# Side-chain recognition in a minibinder for an archaeal RNA cyclase domain protein

The target is an RNA 3'-terminal phosphate cyclase domain-containing protein from Archaea.

Target sequence: MIELDGSYKEGGGQILRTALALSTLMNEPFEISDIRKNRPQPGLKNQHLFCVRALEKLCSAKIENAFLGSDNLRYFPGKICEYCGWF

Starting minibinder sequence: MEELLEELEEISEENKEPVKKIAKKHGKMSRESQREAFKEFKKLYPGDKLKQLVGFIDWAALIGGDDD

Co-folded model of the target and the binder:
Amino acid sequence: MIELDGSYKEGGGQILRTALALSTLMNEPFEISDIRKNRPQPGLKNQHLFCVRALEKLCSAKIENAFLGSDNLRYFPGKICEYCGWF
Amino acid sequence: MEELLEELEEISEENKEPVKKIAKKHGKMSRESQREAFKEFKKLYPGDKLKQLVGFIDWAALIGGDDD
């Protein structure tokens, strides 16, 4: 499993959104830690939850620790080709 | 990693106006809105699965609210 540091650079949400896109495209699970550690409100915010929930519906992805304020997330992309006939 | 982050940031910047337009048409986190939004990105970037996914994720982030 690929492991990512969520505090990379400014510690914003961009590394998470990038990882979600690449993981889904390449079918490669990842774990990210220290999500937004250095931000005024660390951890997951609603925008991040909406991203993972959208992917859950699009690709049947499995997500662990997806709750507000979580500093750690595991993402398991689904078998999107079969489910998402339109993908 | 740093090069991939920069590349995807460029895609997200390019997507800002299309994402806003699609969010006006499909601005709910419902199963139907998600399907329709993704169809819009497929039309914008035919054959480009990376841009389609990045646009879709940016759309979901915009629907989720906070700009952080």

All structures and binding changes described here are computed predictions rather than laboratory measurements.

Round 1. With L5→F/L53→K installed, the binder is predicted to be inferior to the starting design, which is retained. Binder L5, in the first helix, originally rests against target Y8, I15 and T18, while L53, in the third helix, meets target T24. Neither replacement can be placed reliably in the modelled complex. A bulky ring or a charged group may fit poorly where leucine supplied nonpolar contact, but either mutation could be responsible.

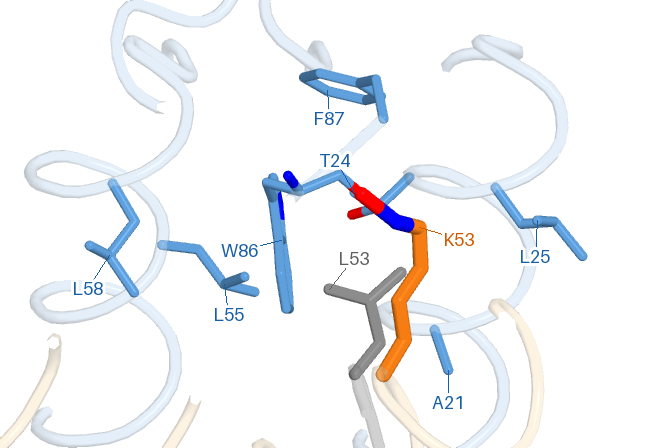
L53→K near target T24, L25 and W86, with the old side chain in gray, the new one in orange and target residues in blue. The close-ups each come from a single predicted structure, whose polar contacts are dashed; some don't hold up in repeat predictions, and the text doesn't count them.

Round 2. The R31→Y/K49→E variant's engagement with the target is expected to remain steady, and the starting design stands. In the binder's second helix, R31 grazes target Y83, whereas the tyrosine brushes target K57, G85 and W86. Reversing the charge at binder position 49 loosens its packing against target L25. New contacts elsewhere, including binder R35 against target W86, may compensate.

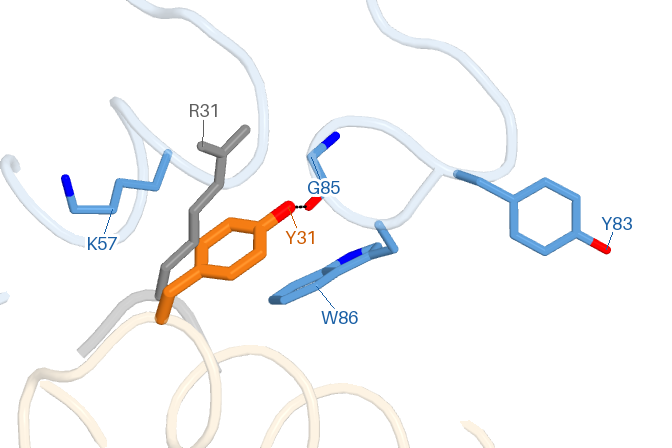
R31→Y beside target K57, Y83, G85 and W86.

Round 3. Where M29→F/I57→T is made, predicted affinity is preserved, and neither mutation is kept. Binder loop residue M29 lies on target F50 and A54, and phenylalanine extends that contact to R53. Binder I57 spans target R17, L20, A21, C51 and L55, but the smaller, more polar threonine retains only L55. Added packing at position 29 and elsewhere may offset this loss, so threonine cannot be assumed harmless alone.

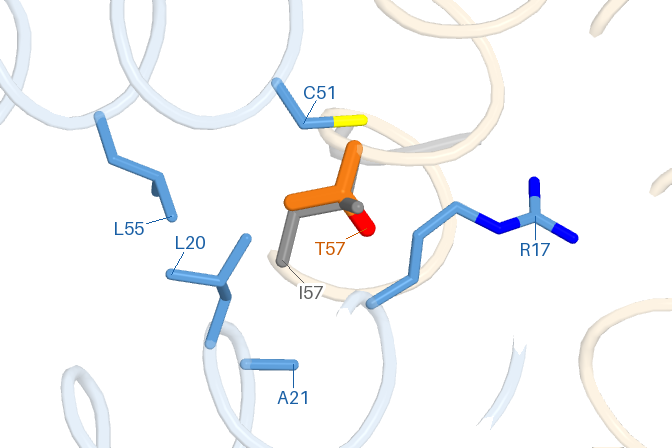
I57→T among target R17, L20, A21, C51 and L55.

Round 4. Next to the starting design, the F38→M/K42→R variant is predicted to bind equally well, and it is set aside. Both positions lie in the binder's second helix. Methionine preserves the contacts of phenylalanine with target L58 and W86, and arginine reaches W86 where lysine had no stable partner. The mutations may each matter little, or their effects may cancel.

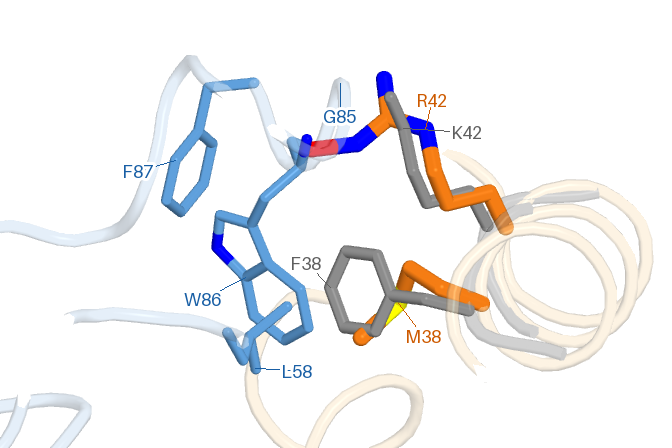
F38→M/K42→R with target L58, G85, W86 and F87.

Round 5. For Q34→V/I63→L, predicted affinity improves, and the variant becomes the best design so far. In the second helix, binder Q34 packs only against target K57, while valine also engages A54 and L58. Binder position 63 stays on target F50 as either isoleucine or leucine. Nearby, binder M29 gains target K57 and binder F56 gains target L55. A compact nonpolar side chain plausibly suits this hydrophobic face of the target helix better than an amide does, although the gain belongs to the pair.

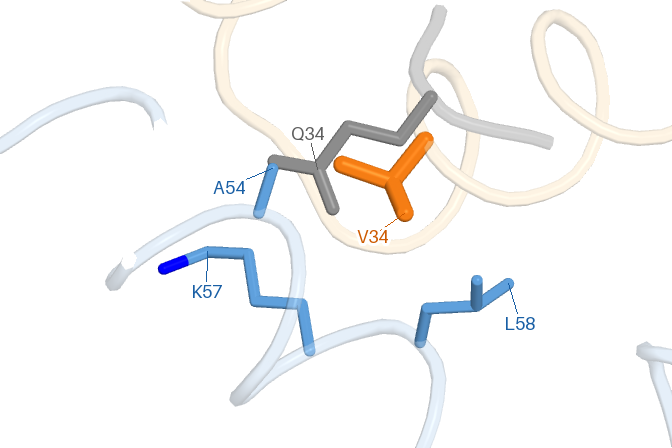
Q34→V against target A54, K57 and L58.

Round 6. The F38→W/D66→Y variant's computed affinity is maintained, so the round 5 design stays. Binder F38 lies against target L58, C84 and W86, and the larger tryptophan keeps L58 and C84. In the binder's tail, D66 packs against target K45 and N46 and hydrogen-bonds to the N46 backbone, whereas tyrosine only skims target Q47. Binder G64 gains a backbone hydrogen bond to target N46, but the contacts do not fully explain why the losses are tolerated.

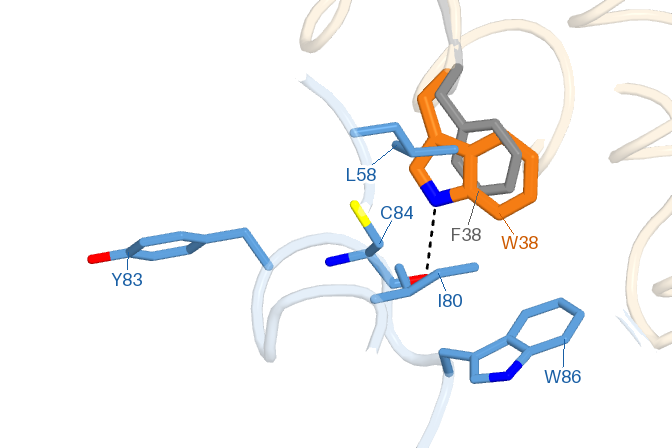
F38→W with target L58, I80, Y83, C84 and W86.

Round 7. With L63→Y/G64→N installed, the binder is predicted to be weaker, and both mutations are dropped. At the end of the third helix, binder L63 sits against target F50, a ring that tyrosine hardly reaches. Binder G64 lightly touches target N46, Q47 and F50, and asparagine keeps only the faint F50 contact. Binder M29 also loses target K57. Poorer packing around F50 is a plausible cause, as is a side chain where glycine allowed a close approach.

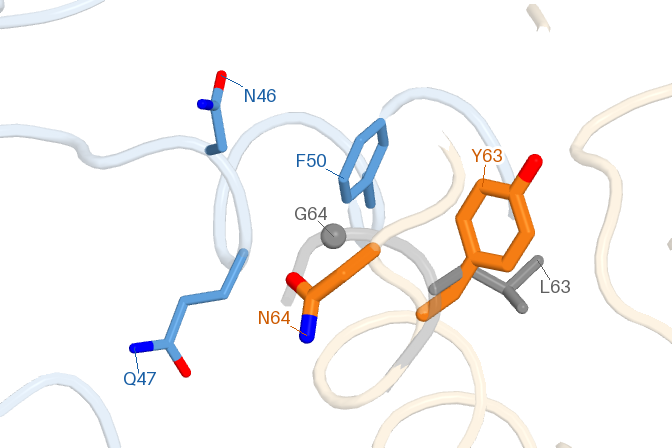
L63→Y/G64→N near target N46, Q47 and F50.

Round 8. The E9→K/G64→Y variant's engagement is expected to fade, leaving the round 5 design in place. Lysine in the binder's first helix keeps glutamate's contact with target Q14 and adds a salt bridge to target E10. Tyrosine replaces the glancing contacts of glycine with packing against target N46 and F50 and a hydrogen bond to N46. These added contacts do not explain the decline. Rounds 7 and 8 both remove binder G64, which suggests that its small size or backbone freedom matters.

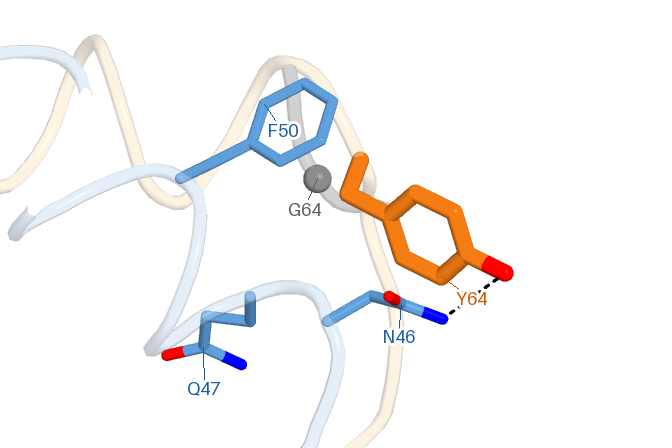
G64→Y beside target N46, Q47 and F50.

Round 9. Where M29→V/R31→Y is made, modelled affinity holds level, and the pair is not adopted. Valine at binder position 29 covers the same target residues as methionine: F50, R53, A54 and K57. Tyrosine at binder position 31 settles against target K57, which arginine only grazes. Position 29 appears to accept different nonpolar shapes, and the closer K57 contact brings no evident benefit.

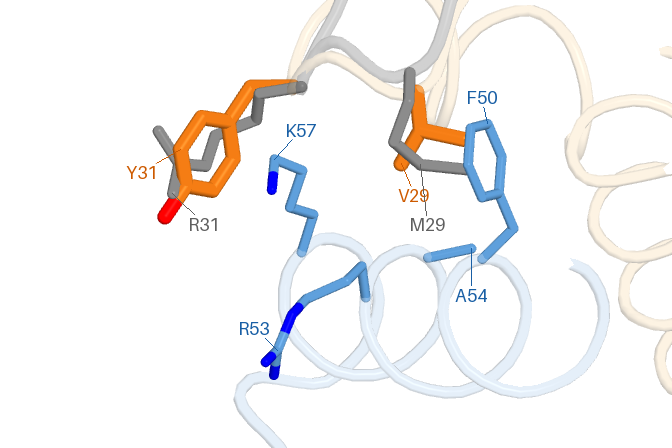
M29→V/R31→Y with target F50, R53, A54 and K57.

Round 10. Next to the best design so far, the F38→H/D66→Y variant is predicted to bind about as well, and it is not carried forward. Histidine at binder position 38 keeps target L58 but exchanges C84 and W86 for Y83. Tyrosine again gives up the hold of binder D66 on target K45 and N46, while neighbouring binder D67 forms hydrogen bonds to the backbone of target N46 and Q47. The tail seems able to rearrange and substitute one polar contact for another.

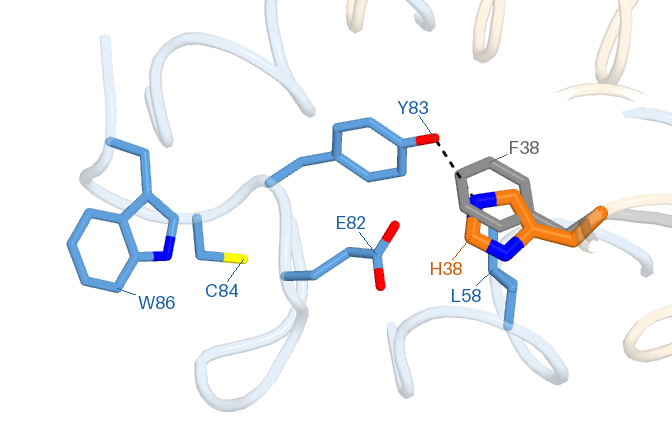
F38→H among target L58, Y83, C84 and W86.

Round 11. For S30→I/F38→Y, predicted affinity is compromised, and the round 5 design remains. Binder loop residue S30 only brushes target K57, whereas isoleucine lies on target F50 and A54, the very residues that binder M29 now loses. Tyrosine at binder position 38 retains target L58 without C84 or W86. The isoleucine may simply displace its neighbour, and the added hydroxyl may suit the nonpolar patch poorly, but the effects cannot be separated.

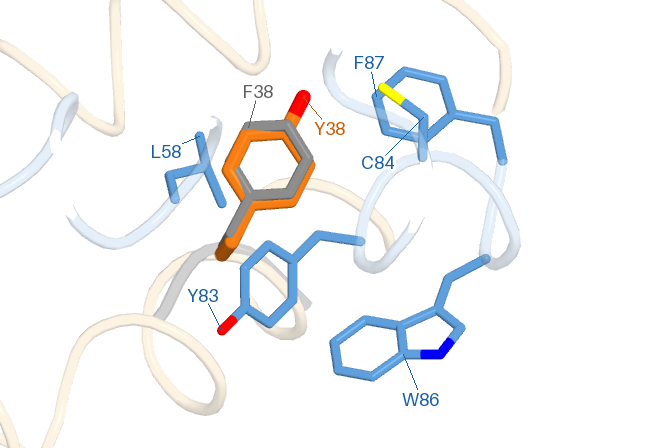
F38→Y with target L58, Y83, C84, W86 and F87.

Round 12. The E9→A/K42→R variant's computed affinity increases, making it the best design so far. Alanine gives up the contact of binder E9 with target Q14. Binder K42 only skims target Y83, C84 and G85, but arginine hydrogen-bonds to the C84 backbone and packs against G85 and W86. Its flat guanidinium group is well suited to donating hydrogen bonds while lying against an aromatic surface. Alanine may also contribute by favoring the binder's first helix, and K42→R brings no net gain alongside F38→M in round 4, so arginine cannot take sole credit.

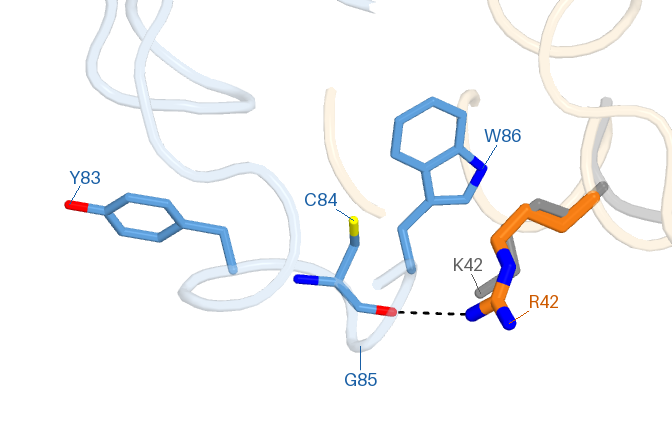
K42→R beside target Y83, C84, G85 and W86.

Round 13. With F38→M/D66→Y installed, the binder is predicted to be inferior to the round 12 design, which is kept. Methionine at binder position 38 holds target L58 and W86 but loses C84. Binder D66 has only a faint contact with target Q47 here, and tyrosine is similarly loose against target R17 and Q47. Binder A61 also loses its packing on Q47. Since D66→Y is tolerated in earlier pairs, suspicion falls on removing the ring at position 38, a cost that arginine may mask in round 4.

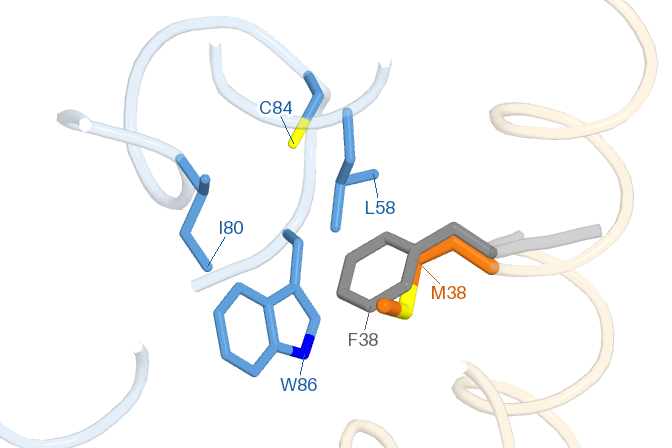
F38→M near target L58, I80, C84 and W86.

Round 14. The L4→E/D66→Y variant's engagement is expected to stay steady, and the best design so far is unchanged. In the first helix, binder L4 scarcely meets target L22, while glutamate packs against it, presumably through its methylene groups. Binder position 66 remains peripheral, with tyrosine grazing target R17 and Q47. Binder D67 gains a hydrogen bond to the target N46 backbone as binder F38 loses target C84, so gains and losses may balance.

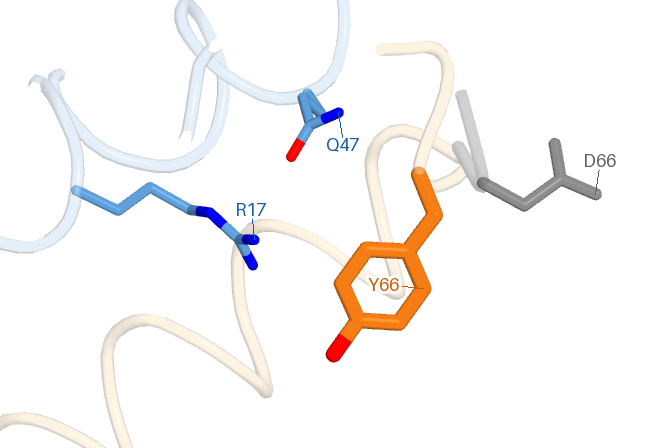
D66→Y with target R17 and Q47.

Round 15. Where L53→I/D66→Y is made, predicted affinity is preserved, and the round 12 design again stands. Binder L53 contacts target T24, L25 and W86, and isoleucine trades L25 for A21. Tyrosine, like the aspartate it replaces, only brushes target Q47. The salt bridge from binder D58 to target R17 disappears, while hydrogen bonds form elsewhere. Read with round 1, this is consistent with position 53 needing nonpolar character more than an exact shape.

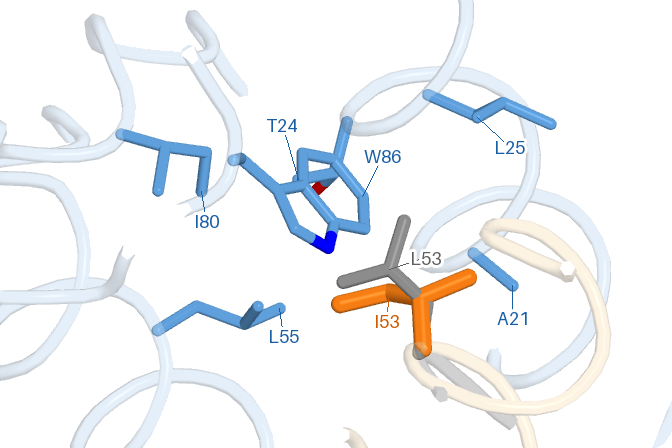
L53→I among target A21, T24, L25 and W86.

Round 16. Next to the best design so far, the M29→F/A61→S variant is predicted to bind worse, and it is discarded. Phenylalanine retains methionine's contacts with target F50, A54 and K57 and adds R53. In the third helix, binder A61 packs against target Q47, whereas serine hydrogen-bonds to target R17 and Q47. Meanwhile binder V34 loses target A54, binder D58 loses its salt bridge to target R17, and binder D68 loses its hydrogen bond to target R36. The ring, tolerated in round 3, may now compete with V34, or the hydroxyl may disturb the polar network. The lost salt bridge alone is an unlikely explanation, given round 15.

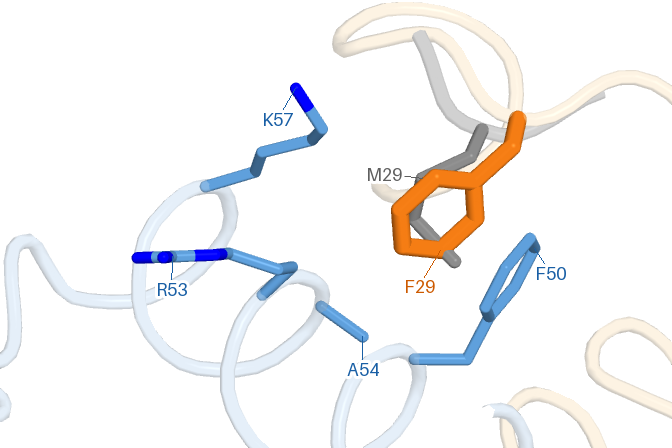
M29→F against target F50, R53, A54 and K57.

The best design overall comes from round 12. It carries E9→A/Q34→V/K42→R/I63→L and is predicted to bind far better than the starting design, with a confidently modelled interface.

Final sequence: MEELLEELAEISEENKEPVKKIAKKHGKMSRESVREAFKEFRKLYPGDKLKQLVGFIDWAALLGGDDD

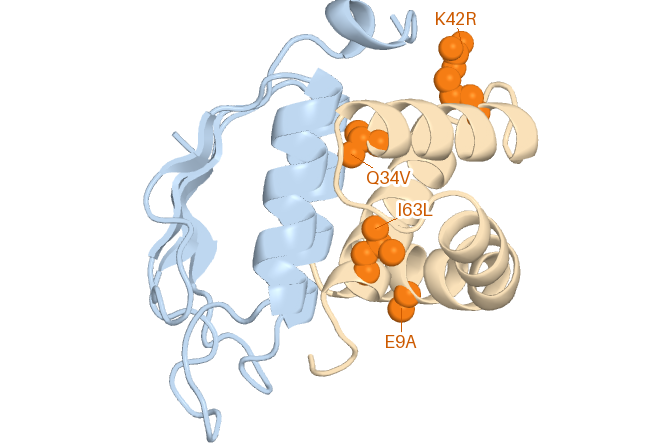
The whole final complex, with the target in pale blue, the binder in pale orange and the side chains that differ from the start as orange spheres.

The predictions favor a binder that covers the target's helices with nonpolar side chains. Binder M29, V34, F56 and L63 cover the face running from target F50 to L58, and binder I57 bridges that helix and the one bearing target R17, L20 and A21. Binder L5 and L8 rest on target T18, while leucine or isoleucine at binder position 53 reaches target T24 and W86. A compact aliphatic residue at binder position 34, together with leucine at 63, is favored.

Near target C84 to W86, the favored arrangement is a ring at binder position 38 and arginine at 42, the latter introduced together with alanine at 9. Phenylalanine serves at 38, with tryptophan and histidine tolerated in the pairs tried. Salt bridges border the nonpolar core, joining binder E2, D58 and D67 to target K9, R17 and K45, respectively. Binder positions 31 and 66 appear permissive.

Because the mutations come in pairs, the cautions are inferences. The predictions argue against replacing binder G64, against methionine or tyrosine at 38, and against the combinations L5→F/L53→K, L63→Y/G64→N and M29→F/A61→S. They favor new contacts that leave neighbouring interactions intact, and added contacts alone do not ensure a better predicted binder.